# Minibinder changes against L-fucose mutarotase

Target, L-fucose mutarotase from Eubacteriales (possibly one domain of it): MLKKISPVINPELIKVLMEMGHTDEIVICDGNMPACSLGKRVVRLDGHGVPEILKAVLEYLPLDPTTEQPAALCAWDGPKADIWDVYKDIILQSEEAPKFKNGFRMLPPAEFNEAVKNAYCLVTTSEKALAANIILKKGLL

Starting design, a 64-residue minibinder: GPPDVDSPAVRRLYSKISVRKTAEERGNEALAASFALTEEEAAVAASWSEEDRRRIREALRRIQ

Backbone model:
Amino acid sequence: MLKKISPVINPELIKVLMEMGHTDEIVICDGNMPACSLGKRVVRLDGHGVPEILKAVLEYLPLDPTTEQPAALCAWDGPKADIWDVYKDIILQSEEAPKFKNGFRMLPPAEFNEAVKNAYCLVTTSEKALAANIILKKGLL
Amino acid sequence: GPPDVDSPAVRRLYSKISVRKTAEERGNEALAASFALTEEEAAVAASWSEEDRRRIREALRRIQ
């Protein structure tokens, strides 16, 4: 553990966050994502929920100011997943809130899957909520 | 005067309170603790009327 660094940020995650360039994407996965089958790079944070990891990542990762909707979710034919409001509030209380003025990019499942395969890194969690994967696009400082 | 619903500081504080409340309702004590209010933040939030909270909430509902 380090001063000033969130305890959930492990050596592998900080390395990935530093390696990512402008417009690279990171996926914070729910517990059902087949991360090892789909991901180019996998960082394991099993034992955590997505909200905790999202909060910590947003302390370091700037969101893309050139993209209308730098945070993306997978659309489905059901009602809005309750956890999506938790993600919204976490982003809106962060310093990245100005980049989130247009809300989430809601991707159809095929497009979401393609974005997952193309992401720089997938972060695994033990999040039990369904449809709880979130994609973030890295911005600039 | 009443809080400015377009103020970044007002919106961030309201959103922080909202996520903390949801975390508490779901029994996620660690997440709720990670959103603890400072004394200044608590004082500002305490100054809001129910109408103030309604106005801020409505402004934030436009973000989907």

The site centers on a mostly helical stretch of the target that includes Lys88, Asp89, Ile90, Leu92 and Gln93. Pro51, Glu52 and Lys55 form a neighboring helical patch, and Phe100 lies in a loop. The binder meets this surface with its first and second helices and its C-terminal end.

Nothing here is measured: every structure and outcome is a computed prediction. Each candidate is built from the current lead, initially the starting design, and compared with it.

## 1. Leu60Met

Note on Leu60Met: it weakens predicted affinity for the target. Leu60, in the binder's fourth helix, makes a backbone hydrogen bond to target Lys88. Methionine rests against target Leu92 instead, and that bond disappears, as does the one from binder Arg12 to the target's Gln93 backbone. The longer, more flexible side chain may seat this end of the binder differently. Leu60 stays.

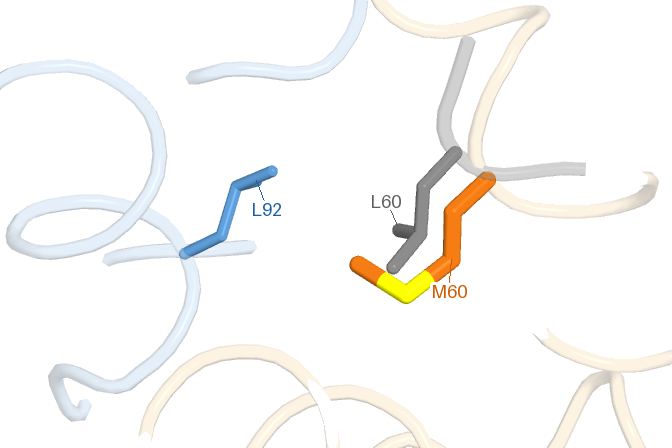
Leu60Met near target Leu92, with the old side chain gray, the new one orange and target residues blue. Throughout, dashed lines are the polar contacts of just the one model drawn; a bond that most other predictions lack is treated as absent in the text.

## 2. Phe35Ser

Today's candidate is Phe35Ser, and the predicted call is sharply reduced binding. From the binder's second helix, Phe35 lies against target Lys55, Ile90 and Gln93, linking the site's helical patches. With serine, no reliable complex emerges. A small polar group probably cannot replace the ring's cover over Ile90 and the carbon chains beside it. The change is dropped.

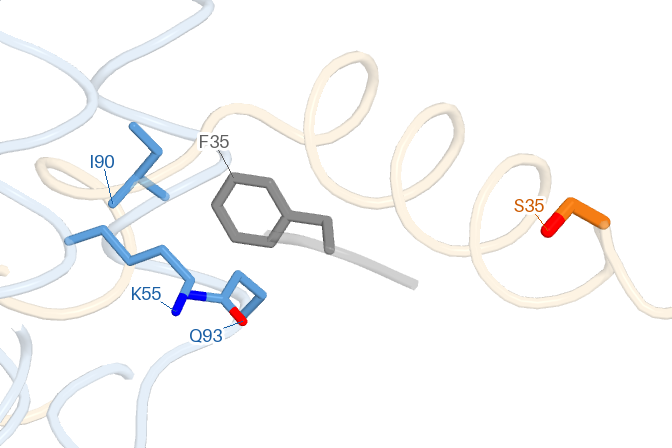
Phe35Ser overlaid on the earlier design's pose, with target Lys55, Ile90 and Gln93.

## 3. Ser34Asp

Ser34Asp is evaluated for its effect on binding, and the computed call is unfavorable. Both side chains touch target Lys55 from the second helix, but aspartate forms no salt bridge with it. Binder Thr22 gains contact with target Val86, and binder Arg26 pairs with target Glu127. However, binder Ser18 loses its hydrogen bond to target Asp89, and Phe35 leaves target Ile90. The larger, charged group seems to shift the binder off its central contacts, so serine remains.

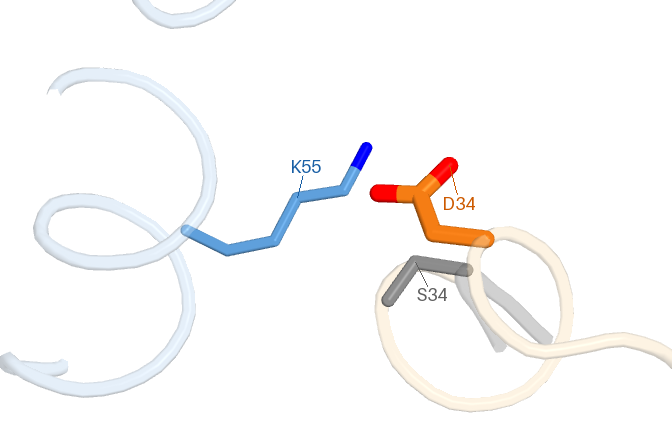
Ser34Asp beside target Lys55.

## 4. Ser15Gly and Ile63Pro

Introduced into the current lead, Ser15Gly and Ile63Pro greatly loosen predicted binding. Ser15, in the binder's first helix, nestles against target Asp89, Leu92 and Gln93. Ile63, in the terminal loop, touches target Lys88, Leu92 and Phe100 and hydrogen-bonds to Lys88 through its backbone. The candidate has no dependable placement. Glycine tends to destabilize helices and proline restricts the backbone, so either could be responsible. Neither is kept.

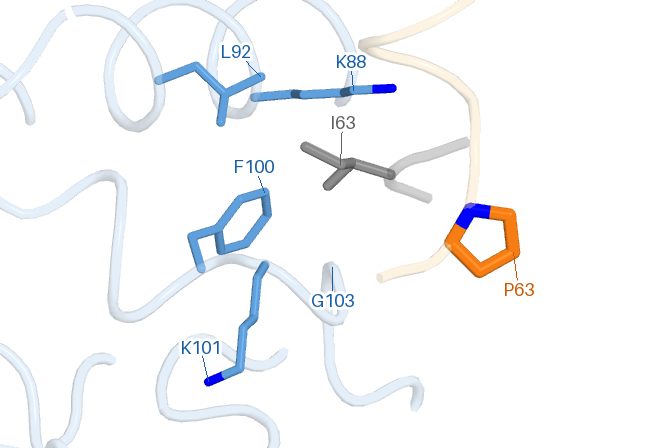
Ile63Pro overlaid on the earlier design's pose, with target Lys88, Leu92, Phe100, Lys101 and Gly103.

## 5. Ser34Glu and Phe35Tyr

When Ser34Glu and Phe35Tyr are applied, the hold on the target should weaken greatly. Binder Glu34 forms a salt bridge with target Lys55 but also approaches the like charge of target Glu59. Tyr35 keeps the contacts with target Lys55 and Gln93 but loses Ile90.

Elsewhere, binder Lys16, Thr22 and Arg26 pick up target Gln93, Val86 and Glu127, respectively, while Arg12 loses its hydrogen bond and Ile63 its packing on target Lys88. Repulsion and lost hydrophobic contact may outweigh the gains, though the two changes cannot be separated. Both are set aside.

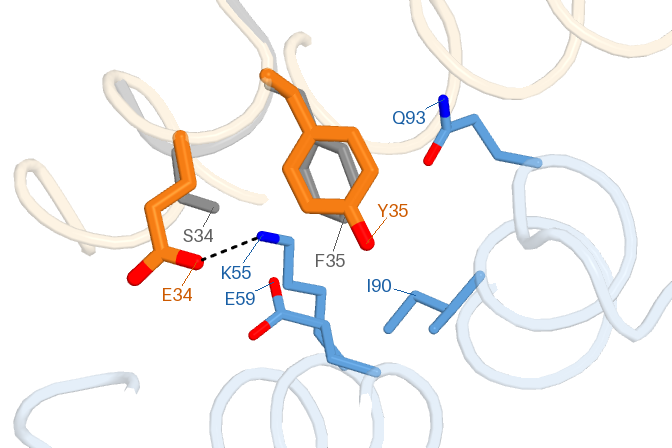
Phe35Tyr and Ser34Glu with target Lys55, Glu59, Ile90 and Gln93.

## 6. Ser15Asn and Arg26Asn

Note on Ser15Asn with Arg26Asn: predicted affinity falls steeply. Binder Ser15 sits close against target Asp89, Leu92 and Gln93, whereas Arg26, farther along the first helix, only grazes target Asp82, Ile83 and Val86. The pair yields no trustworthy complex. Crowding at position 15 is plausible, but a cost from replacing the arginine cannot be excluded. The current lead stands.

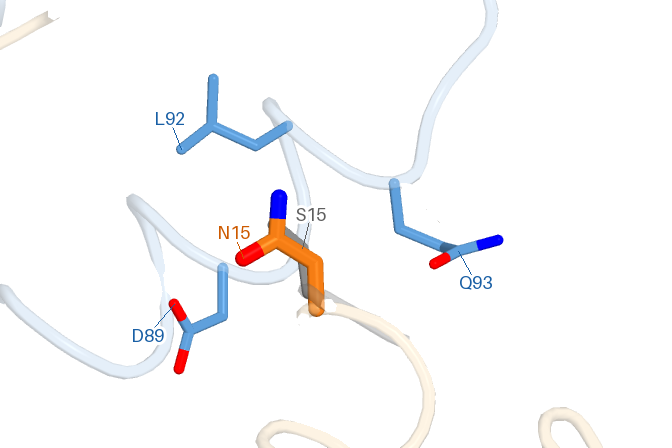
Ser15Asn with target Asp89, Leu92 and Gln93.

## 7. Ser34Gln

Today's look at Ser34Gln brings a prediction of greatly reduced binding. The binder's serine rests against target Lys55, while the glutamine candidate cannot be placed with confidence. Glutamine is neutral, so charge alone cannot explain the difficulty at this position. Limited room would fit the aspartate and glutamate candidates too. Ser34 is retained.

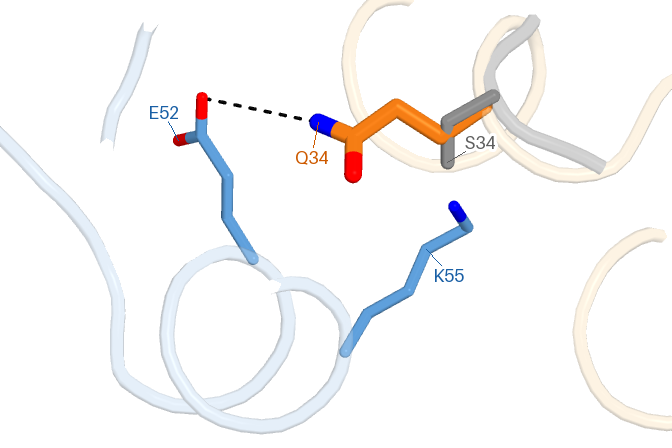
Ser34Gln near target Glu52 and Lys55.

## 8. Glu29Pro

On evaluation of Glu29Pro, the computed call for binding is favorable. Neither residue makes lasting contact with the target, and binder Arg12 loses its hydrogen bond to the target's Gln93 backbone, so the contacts do not explain the gain. Position 29 lies near the start of the binder's second helix, where proline can fit well and might steady the segment carrying Leu31, Ser34 and Phe35. This candidate becomes the current lead.

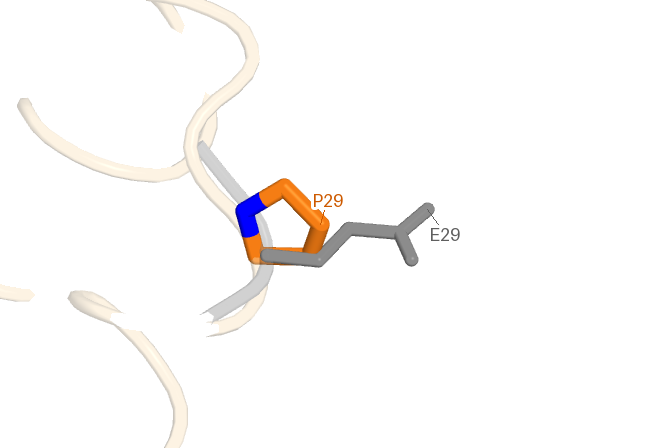
Glu29Pro, with no target residue near enough to draw.

## 9. Ile63Glu

Placed in the current lead, Ile63Glu is expected to loosen binding drastically. Binder Ile63 lies against target Lys88 and Phe100, with its backbone bonded to Lys88. Glutamate could in principle pair with that lysine, yet no convincing complex forms. The spot probably suits a nonpolar group that covers the phenyl ring and the lysine's carbon chain. Isoleucine stays.

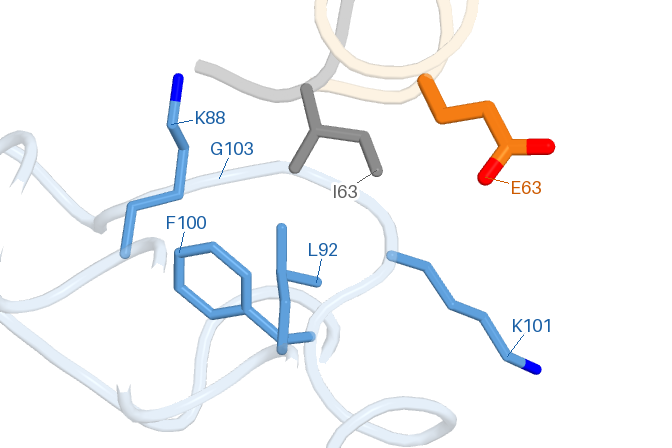
Ile63Glu with target Lys88, Leu92, Phe100, Lys101 and Gly103.

## 10. Arg12Tyr and Ile63Phe

With Arg12Tyr and Ile63Phe applied, binding should become much weaker. In the binder's first helix, Tyr12 keeps arginine's contact with target Gln93 and adds a backbone hydrogen bond to it. Phe63 touches target Leu92 but gives up isoleucine's contacts with Lys88 and Phe100, including the hydrogen bond.

Binder Leu60 also loses its bond to target Lys88, and Ser15 leaves target Gln93, although Arg26 gains a salt bridge to target Glu127. The bulky ring may dislodge the binder's tail, but Tyr12 could share the cost. Neither change goes forward.

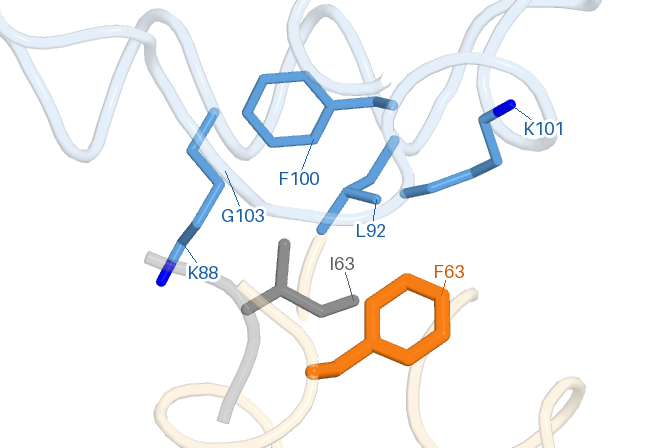
Ile63Phe with target Lys88, Leu92, Phe100, Lys101 and Gly103.

## 11. Leu31Val

Note on Leu31Val: it severely weakens predicted affinity. Leu31 reaches from the binder's second helix to target Pro51 and Glu52, whereas valine leaves the binder without a credible placement. Valine is also hydrophobic, but it is shorter and less suited to helices, so lost reach or a less stable helix may be the cause. Leucine is kept.

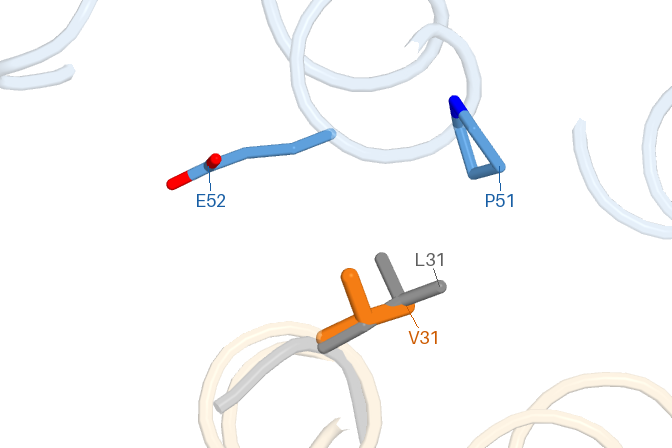
Leu31Val beside target Pro51 and Glu52.

## 12. Ser15Ala

Today's change is Ser15Ala, and the predicted call is enhanced binding. Binder Ala15 touches target Asp89, Leu92 and Gln93, just as serine does. Alanine favors helices and avoids burying a hydroxyl beside Leu92, which may explain the gain. A preference for a small, helix-forming residue also fits the glycine and asparagine candidates, though each carries a second change. The current lead now includes Ala15.

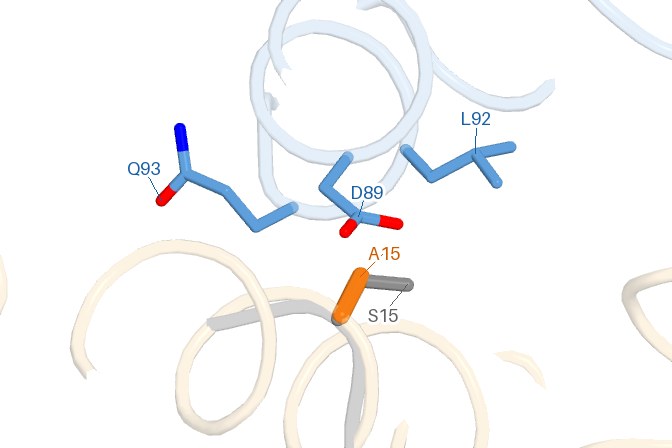
Ser15Ala against target Asp89, Leu92 and Gln93.

## 13. Arg12Thr

Arg12Thr is assessed for its effect on binding, and the modelled call is unfavorable. Threonine preserves the binder's contact with target Gln93 and adds a hydrogen bond to the target's Leu92 backbone, so the contacts offer no clear reason. Its lower helix propensity, or the loss of arginine's reach and charge near target Glu95, might matter. Arg12 remains.

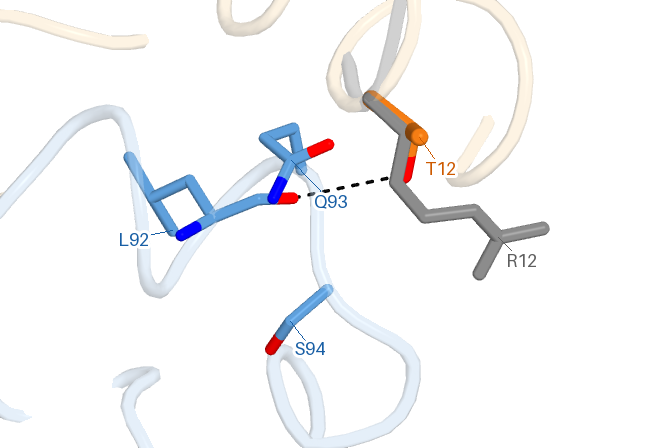
Arg12Thr with target Leu92, Gln93 and Ser94.

## 14. Arg12Glu and Lys16His

Built into the current lead, Arg12Glu and Lys16His greatly loosen modelled binding. Binder Arg12 lies against target Gln93, which Lys16, a helical turn away, only brushes. With both replaced, the binder's position is too uncertain to read contacts. The pair removes positive charge and adds an acid facing a stretch that includes target Asp89 and Glu95. Repulsion is plausible, but neither change is isolated, and both are discarded.

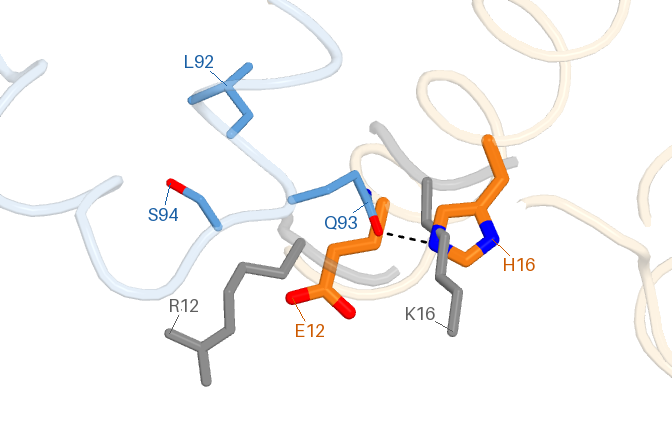
Arg12Glu and Lys16His near target Leu92, Gln93 and Ser94.

## 15. Ser34Tyr

When Ser34Tyr is applied, contact with the target should weaken dramatically. Binder Ser34 fits against target Lys55, but the tyrosine candidate finds no reliable seat. Acidic, amide and aromatic replacements all fare worse here, and all are larger than serine, which suggests a tight space. Serine stays.

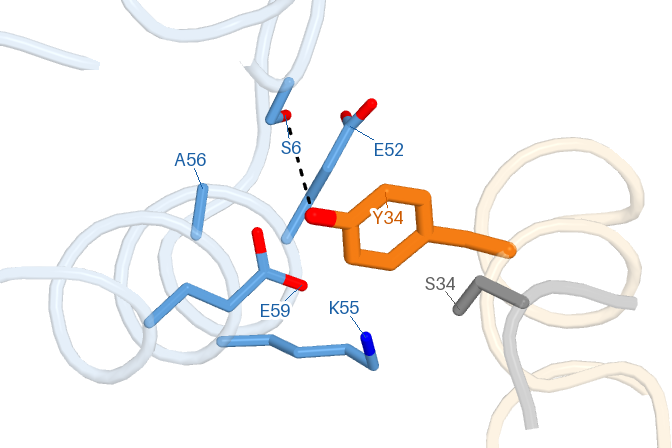
Ser34Tyr with target Ser6, Glu52, Lys55, Ala56 and Glu59.

## 16. Pro8Leu and Arg53Phe

Note on Pro8Leu with Arg53Phe: the pair improves predicted affinity. Binder Pro8, early in the first helix, has no persistent target contact, whereas Leu8 reaches target Pro98. Position 53, in the fourth helix, makes no lasting contact before or after. Binder Arg12 now hydrogen-bonds to the backbone of target Gln93 and Ser94 and rests against Glu95.

Leucine on a proline ring is a good nonpolar match and may help seat the first helix. Phe53 could still contribute through the binder's fold, so the credit belongs to the pair. Both join the current lead.

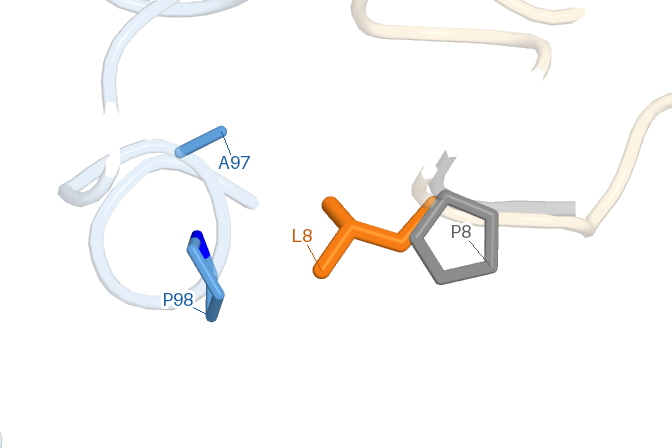
Pro8Leu near target Ala97 and Pro98.

## 17. Thr22Ser

Today's look at Thr22Ser predicts essentially no effect on binding. Either residue only skims target Val86 from the binder's first helix, so threonine's extra methyl group probably contributes little. Binder Arg26 gains contact with target Ile83 without evident benefit. The current lead keeps Thr22.

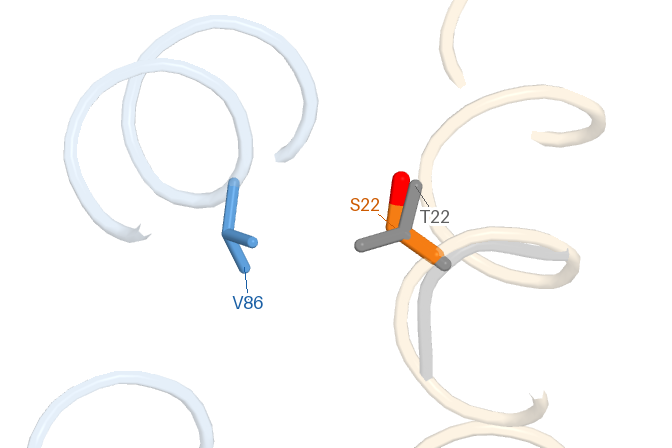
Thr22Ser beside target Val86.

## The final design

Candidate 16 is the best overall, carrying Pro8Leu, Ser15Ala, Glu29Pro and Arg53Phe. Its interface is confidently modelled, and its predicted binding is far better than that of the starting design.

Final sequence: GPPDVDSLAVRRLYAKISVRKTAEERGNPALAASFALTEEEAAVAASWSEEDFRRIREALRRIQ

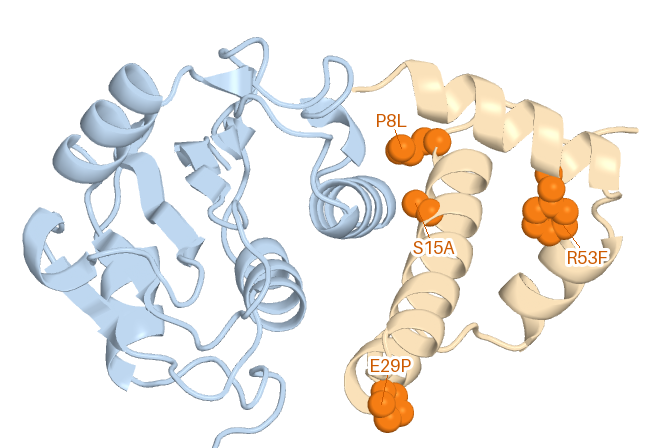
The final complex, with the target pale blue, the binder pale orange and side chains that differ from the start as orange spheres.

## What this target wants from a binder

The predictions favor closely fitted nonpolar side chains: binder Leu31 on target Pro51 and Glu52, Phe35 across target Lys55, Ile90 and Gln93, and Ile63 against target Lys88 and Phe100. They favor small residues where the helices come close, with alanine at binder position 15 and serine at 34. Arginine is preferred at position 12, where it can reach the target's backbone at Gln93 and Ser94, and leucine is preferred over methionine at 60.

Binder Ser18 bonding to target Asp89 and Val19 on target Asp89 and Ile90 complete the modelled core, though neither is varied. Proline at binder position 29 is favored without lasting target contact, as is Leu8 on target Pro98 when paired with Phe53.

The predictions argue against enlarging position 34, shrinking 31 or 35, and placing an acid at 34 or 63 simply because a target lysine is close. Here, a new salt bridge or hydrogen bond is a poorer guide than side chains that fit the space and preserve the central packing.